Nanobody mutations against bacterial Peptidase M6

The target was Peptidase M6 from bacteria, possibly a single domain of it: MNFSNKKVVRTYASPHSKNAWGYIETIGWRKLGQLSTDGVTNMFIMLNAAKGSGKTVSGTIDASNQITLLYF

The starting nanobody, numbered sequentially along its chain rather than by an antibody scheme, was: QVQLQESGGGLVQAGGSLRLSCAASGTLFRVLAMGWYRQAPGKEREFVATIFDDGTTDYADSVKGRFTISRDNAKNTVYLQMNSLKPEDTAVYYCAVTDIDDSDGDEPYEYWGQGTQVTVSS

All structures and binding changes here were predicted by a computational model, and none was measured.

The first variant, D54Y in CDR2, ranked lower than the starting design. It replaced a small acidic side chain with a large aromatic one. Neither sequence could be placed reliably on the target, so no contacts were available to explain the difference, and the starting design remained the baseline.

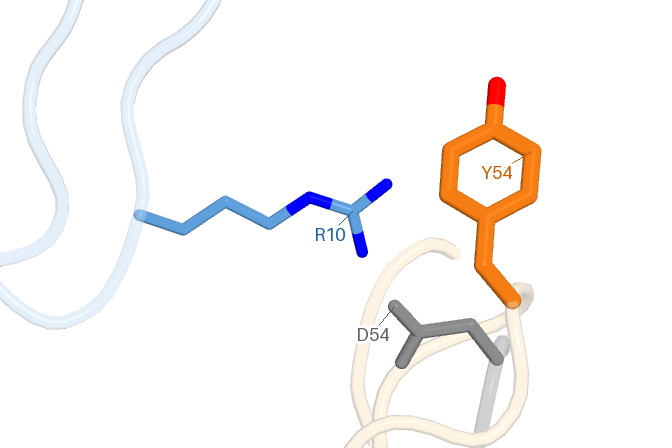
D54Y near target R10, with the old side chain in gray, the new one in orange and target residues in blue. Here and below, any dashes link polar atoms that lie close in one sampled model; only those that persist from model to model count as bonds in the text.

P108I, in CDR3, gave a predicted loss. Isoleucine kept the position nonpolar but removed the ring with which proline restrains the backbone. The binding mode was uncertain both before and after, leaving the cause open.

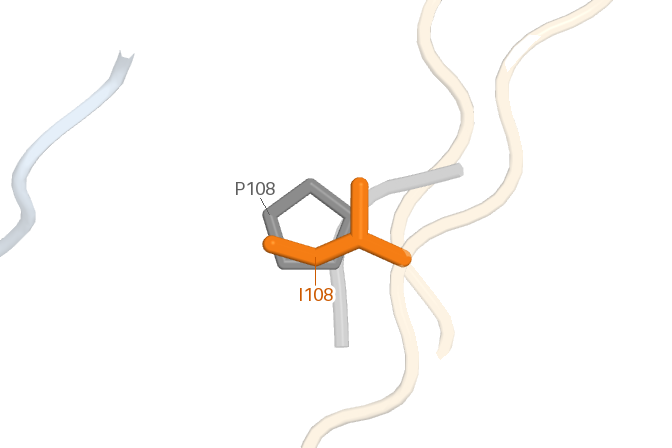
P108I, with the old binder laid onto the new pose and no target residue close enough to be drawn.

With F52M, in CDR2, computed binding went down. Exchanging the aromatic ring for a flexible, sulfur-containing chain still produced no dependable model of the complex, and the mutation was dropped.

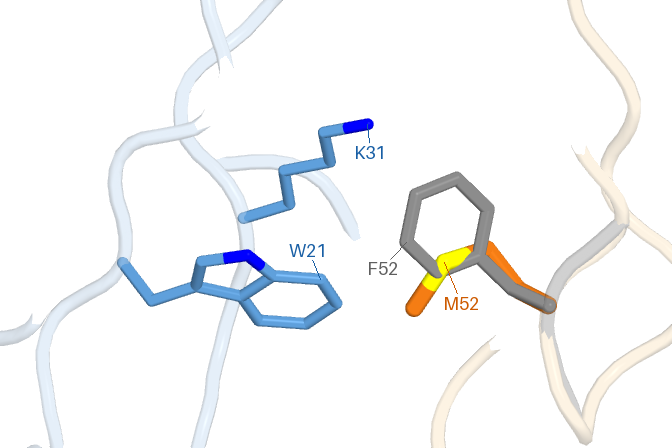
F52M near target W21 and K31, with the old binder laid onto the new pose.

F52L, at the same position, brought a predicted gain. The nanobody now settled into a credible pose, with L52 lying against R10 and Y23 on the target's strands. A compact, branched hydrocarbon can cover both the nonpolar stem of an arginine and a tyrosine ring, and leucine probably fitted this spot better than the bulkier phenylalanine or the more flexible methionine. F52L became the baseline.

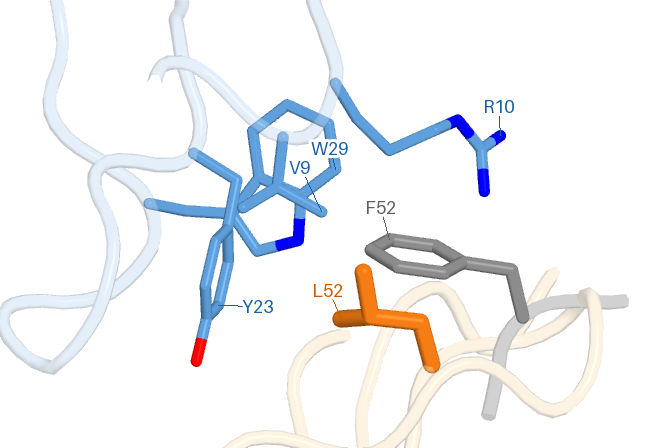
F52L beside target V9, R10, Y23 and W29.

D58S, also in CDR2, ranked far lower than that baseline. The binder's D58 had formed hydrogen bonds to target Y23 and the backbone of target T26, while resting against both residues and target E25. Serine removed the like-charge pairing with E25, yet the pose became unreliable. The carboxylate's hydrogen bonds were apparently worth more than any repulsion cost, and serine may have been too short to reproduce them.

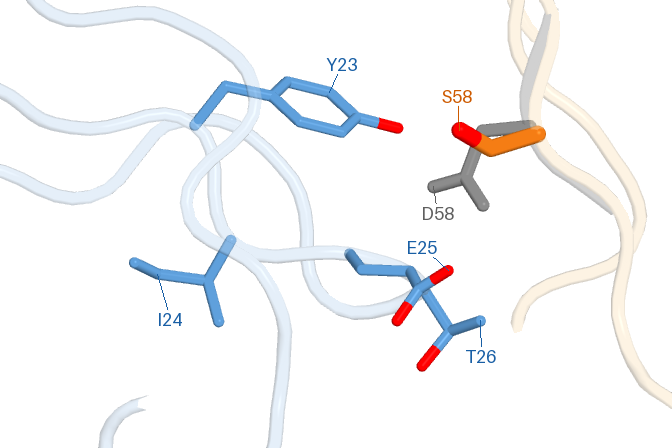
D58S near target Y23, I24, E25 and T26, with the variant laid onto the earlier design's pose.

Computed binding fell with P108V. Valine touched the same target aromatics as proline, Y12 and W21, but neighboring CDR3 contacts changed. The binder's D106 gained a hydrogen bond to target Y12, while its G105 lost a backbone hydrogen bond to target N19 and its E107 lost a salt bridge with target K31. This suggested that proline helped hold the loop in shape as well as supplying a nonpolar surface.

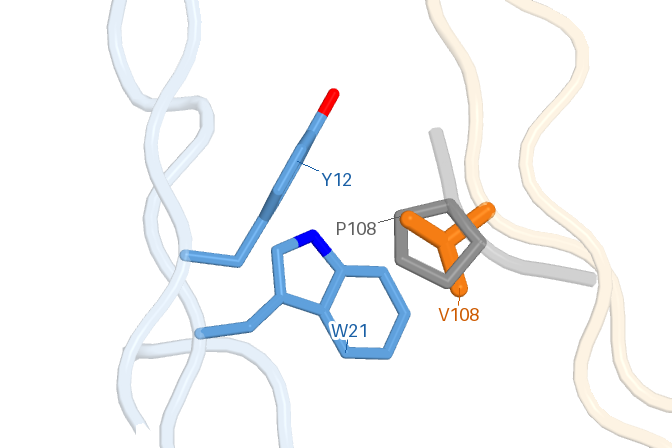
P108V beside target Y12 and W21.

T98D, in CDR3, produced a predicted loss. Threonine had sat against target W29, and with aspartate the model no longer placed the nanobody with confidence. Losing threonine's methyl group and bringing a charge up to the indole ring were both plausible causes.

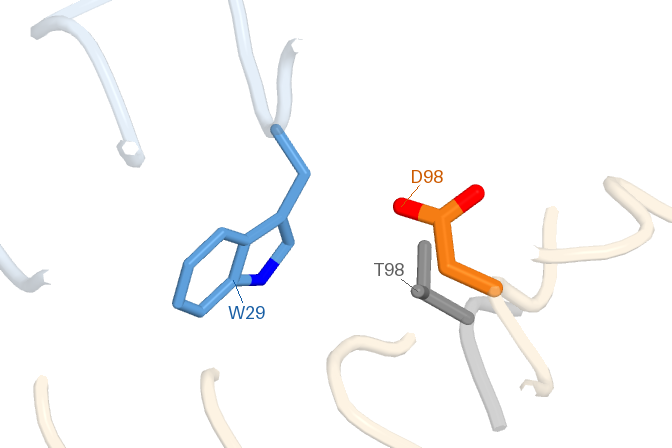
T98D next to target W29.

I100V, two residues further along CDR3, ranked higher. Both side chains lay against target Y12, so the contacts did not explain the gain. Valine is one carbon smaller with the same branching near the backbone, and may simply have fitted more comfortably. The baseline became F52L+I100V.

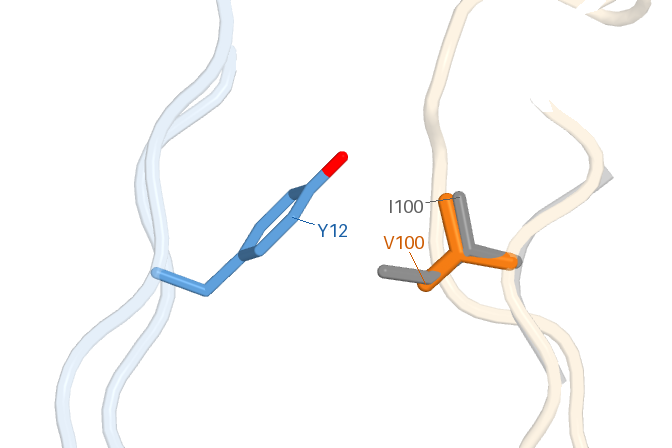
I100V next to target Y12.

A large predicted loss followed P108S. Proline's contact with target Y12 and W21 gave way to a complex with no trustworthy arrangement. Serine offers neither a nonpolar ring to set against aromatics nor a restraint on the backbone, and both shortcomings probably mattered.

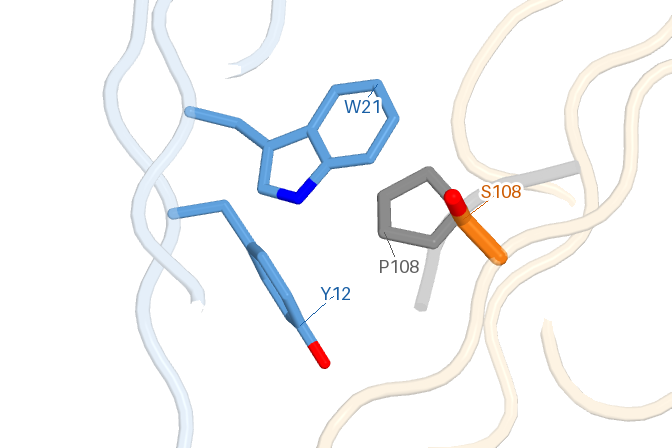
P108S near target Y12 and W21, with the variant laid onto the earlier design's pose.

T98S sent computed binding sharply down. Serine retained the hydroxyl of the threonine that had touched target W29 and lacked only its methyl group, yet the pose became uncertain. Since no charge was introduced this time, the result pointed to the methyl itself, either as a contact for the tryptophan or as a branch that steadied the backbone.

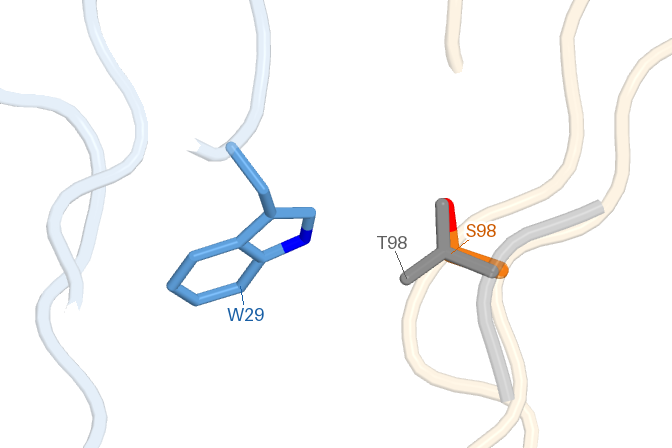
T98S next to target W29.

P108R ranked far below the baseline. Arginine still reached target W21 but lost target Y12, and the nanobody shifted. The binder's D106 gave up its backbone hydrogen bonds to target Y12 and N19 and its contact with target H16, while the binder's R30 came close to the like-charged target R10. The long, charged side chain seemed unable to support the loop arrangement that proline had allowed.

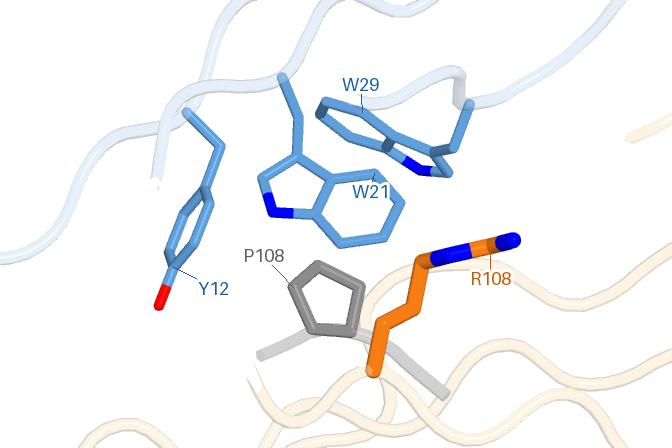
P108R among target Y12, W21 and W29.

In CDR1, L32Y caused a large predicted loss. Leucine had rested on target W29, whereas the tyrosine variant could not be positioned reliably. Although tyrosine can stack with tryptophan, its longer, rigid side chain may have needed more room than this site offered.

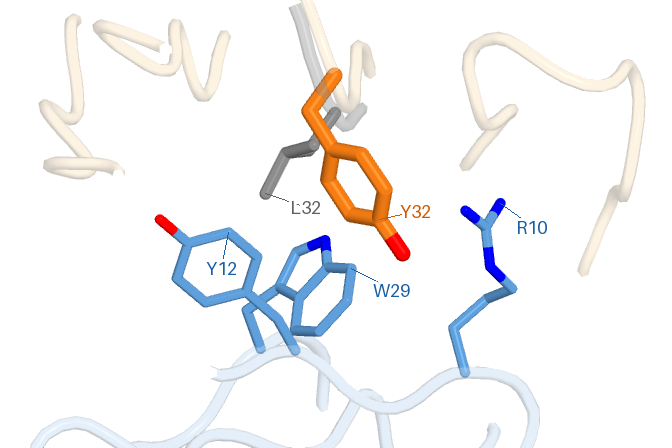
L32Y near target R10, Y12 and W29, with the variant laid onto the earlier design's pose.

Computed binding dropped steeply with L52M. Leucine in this baseline touched target V9, R10 and Y23, and replacing it left the binding mode in doubt. The two side chains are similar in size and both nonpolar, so leucine's branched shape was the likelier source of its advantage.

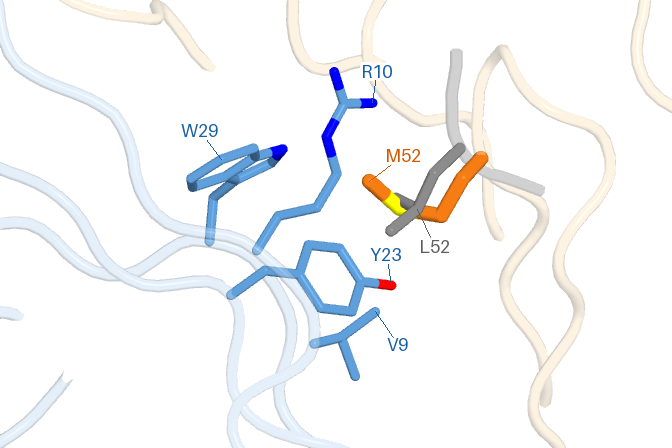
L52M beside target V9, R10, Y23 and W29.

P108Y also ranked much lower. Putting an aromatic ring where proline had met target Y12 and W21 yielded no convincing complex. Tyrosine may have crowded the site, and like the other replacements at this position it lacked proline's hold on the backbone.

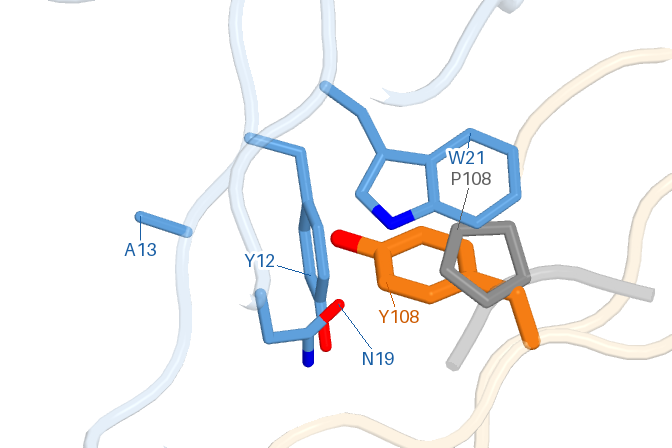
P108Y near target Y12, A13, N19 and W21, with the variant laid onto the earlier design's pose.

For D58N the predicted loss was large. Asparagine nearly matches aspartate in shape and avoids a like charge beside target E25, but the pose was no longer dependable. Its amide replaces one accepting oxygen with a donor and removes the charge. Together with D58S, this suggested that target Y23 and the backbone of target T26 preferred a carboxylate as their hydrogen-bond partner.

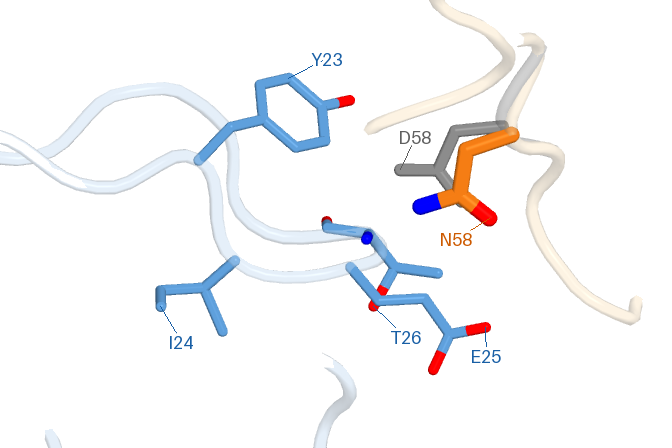
D58N near target Y23, I24, E25 and T26, with the variant laid onto the earlier design's pose.

A33S, in CDR1, raised computed binding. Alanine had only grazed target W29, while serine formed a hydrogen bond to it, presumably through the indole NH. Elsewhere, the binder's T50 gained a hydrogen bond to target Y23, its T56 met target V9, and its G105 backbone bonded to target S14, although its D106 lost contact with target H16. The small hydroxyl appeared to supply a polar partner for the tryptophan and help seat the other loops. The baseline became F52L+I100V+A33S.

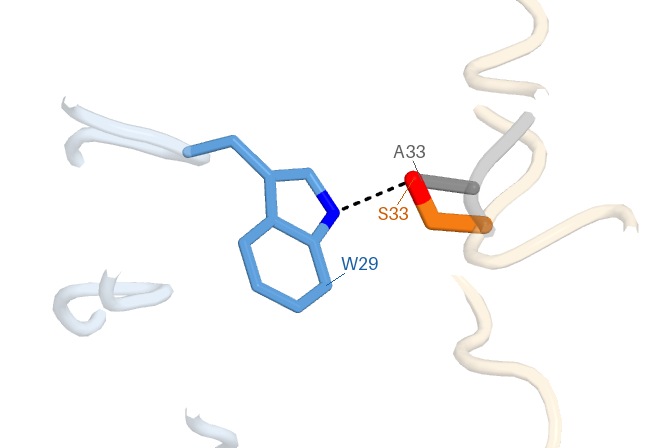
A33S next to target W29.

L52M, tried on this new baseline, ranked far lower. This time the pose held and methionine touched the same target residues as leucine, V9, R10 and Y23. The contact changes were in the binder's CDR3: G105 lost backbone hydrogen bonds to target S14 and N19, and E107 no longer lay against target K31, while D106 gained contact with target S14 and H16, including a hydrogen bond to the latter. A different fit at position 52 may have carried across the interface, though the local contacts did not account for so large a loss.

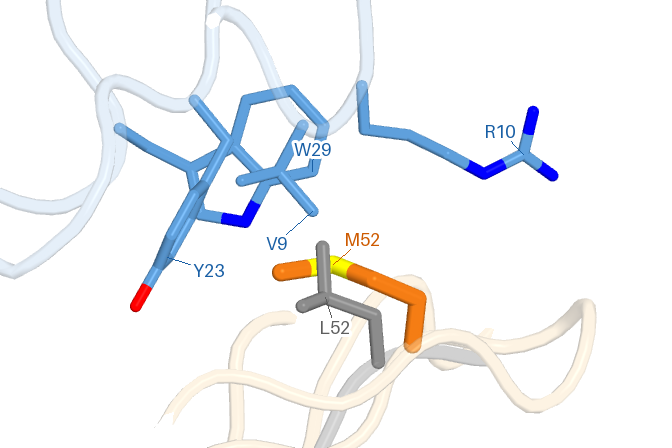
L52M in the design carrying A33S, beside target V9, R10, Y23 and W29.

G105D, in CDR3, left computed binding essentially unchanged. Glycine's backbone had formed hydrogen bonds to target S14, H16 and N19, and aspartate kept only the one to N19. The binder's D106 gained contact with target S14 and H16, while its E107 stopped resting against target W21 and K31. These changes may have roughly offset each other, and the baseline kept its glycine.

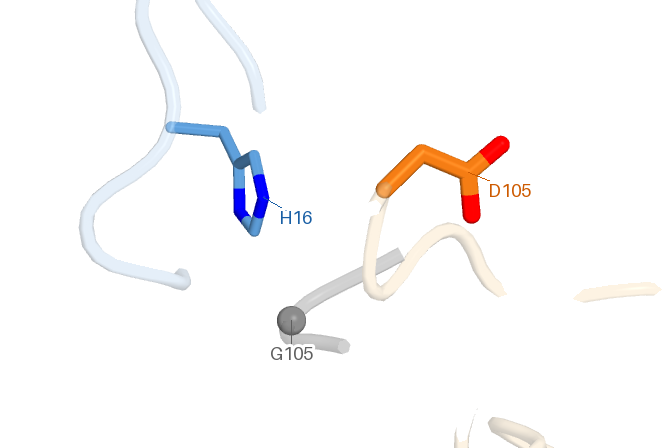
G105D near target H16, with the old binder laid onto the new pose.

The best design overall was A33S+F52L+I100V, which ranked far higher than the start and had a confidently predicted interface. Its sequence was: QVQLQESGGGLVQAGGSLRLSCAASGTLFRVLSMGWYRQAPGKEREFVATILDDGTTDYADSVKGRFTISRDNAKNTVYLQMNSLKPEDTAVYYCAVTDVDDSDGDEPYEYWGQGTQVTVSS

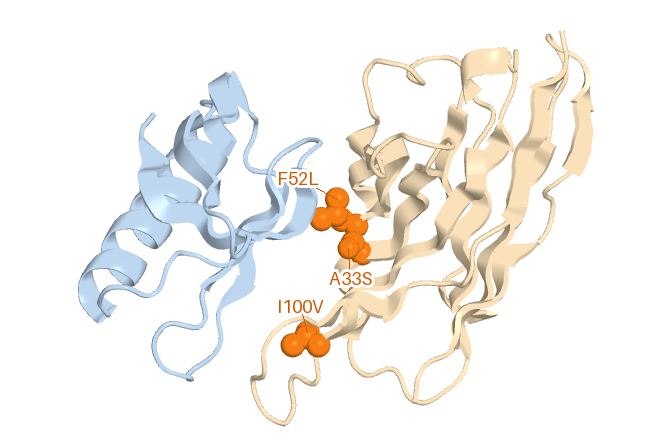
The final complex, with the target in pale blue, the binder in pale orange and the side chains that differ from the start as orange spheres.

The predictions favored compact, closely fitting side chains against this target's aromatic strand residues. Around target W29, that meant leucine at binder position 32, a hydrogen-bonding serine at 33 and threonine, with its methyl group, at 98. Target Y12 was covered by binder L32, V100 and P108, with the proline also meeting target W21 and outranking every replacement tried. Against target V9, R10 and Y23, binder position 52 did best with a branched leucine.

Polar contacts surrounded these patches. The predictions favored a carboxylate at binder position 58 for target Y23 and T26, despite the nearby target E25. Binder D53 and D54 formed salt bridges with target R10, binder E107 paired with target K31, and binder T50 hydrogen-bonded to target Y23, though none of these was varied in a design with a reliable pose. The backbone of binder residues 104 to 106 bonded to target Y12, S14, H16 and N19, and position 105 tolerated either glycine or aspartate.

The changes the predictions disfavored were large aromatics at binder positions 32, 52 and 108, methionine at 52, serine or aspartate at 98, neutralizing D58 and replacing P108. Even conservative substitutions could bring large predicted losses, so exact shape and hydrogen-bonding character appeared to matter more here than added bulk.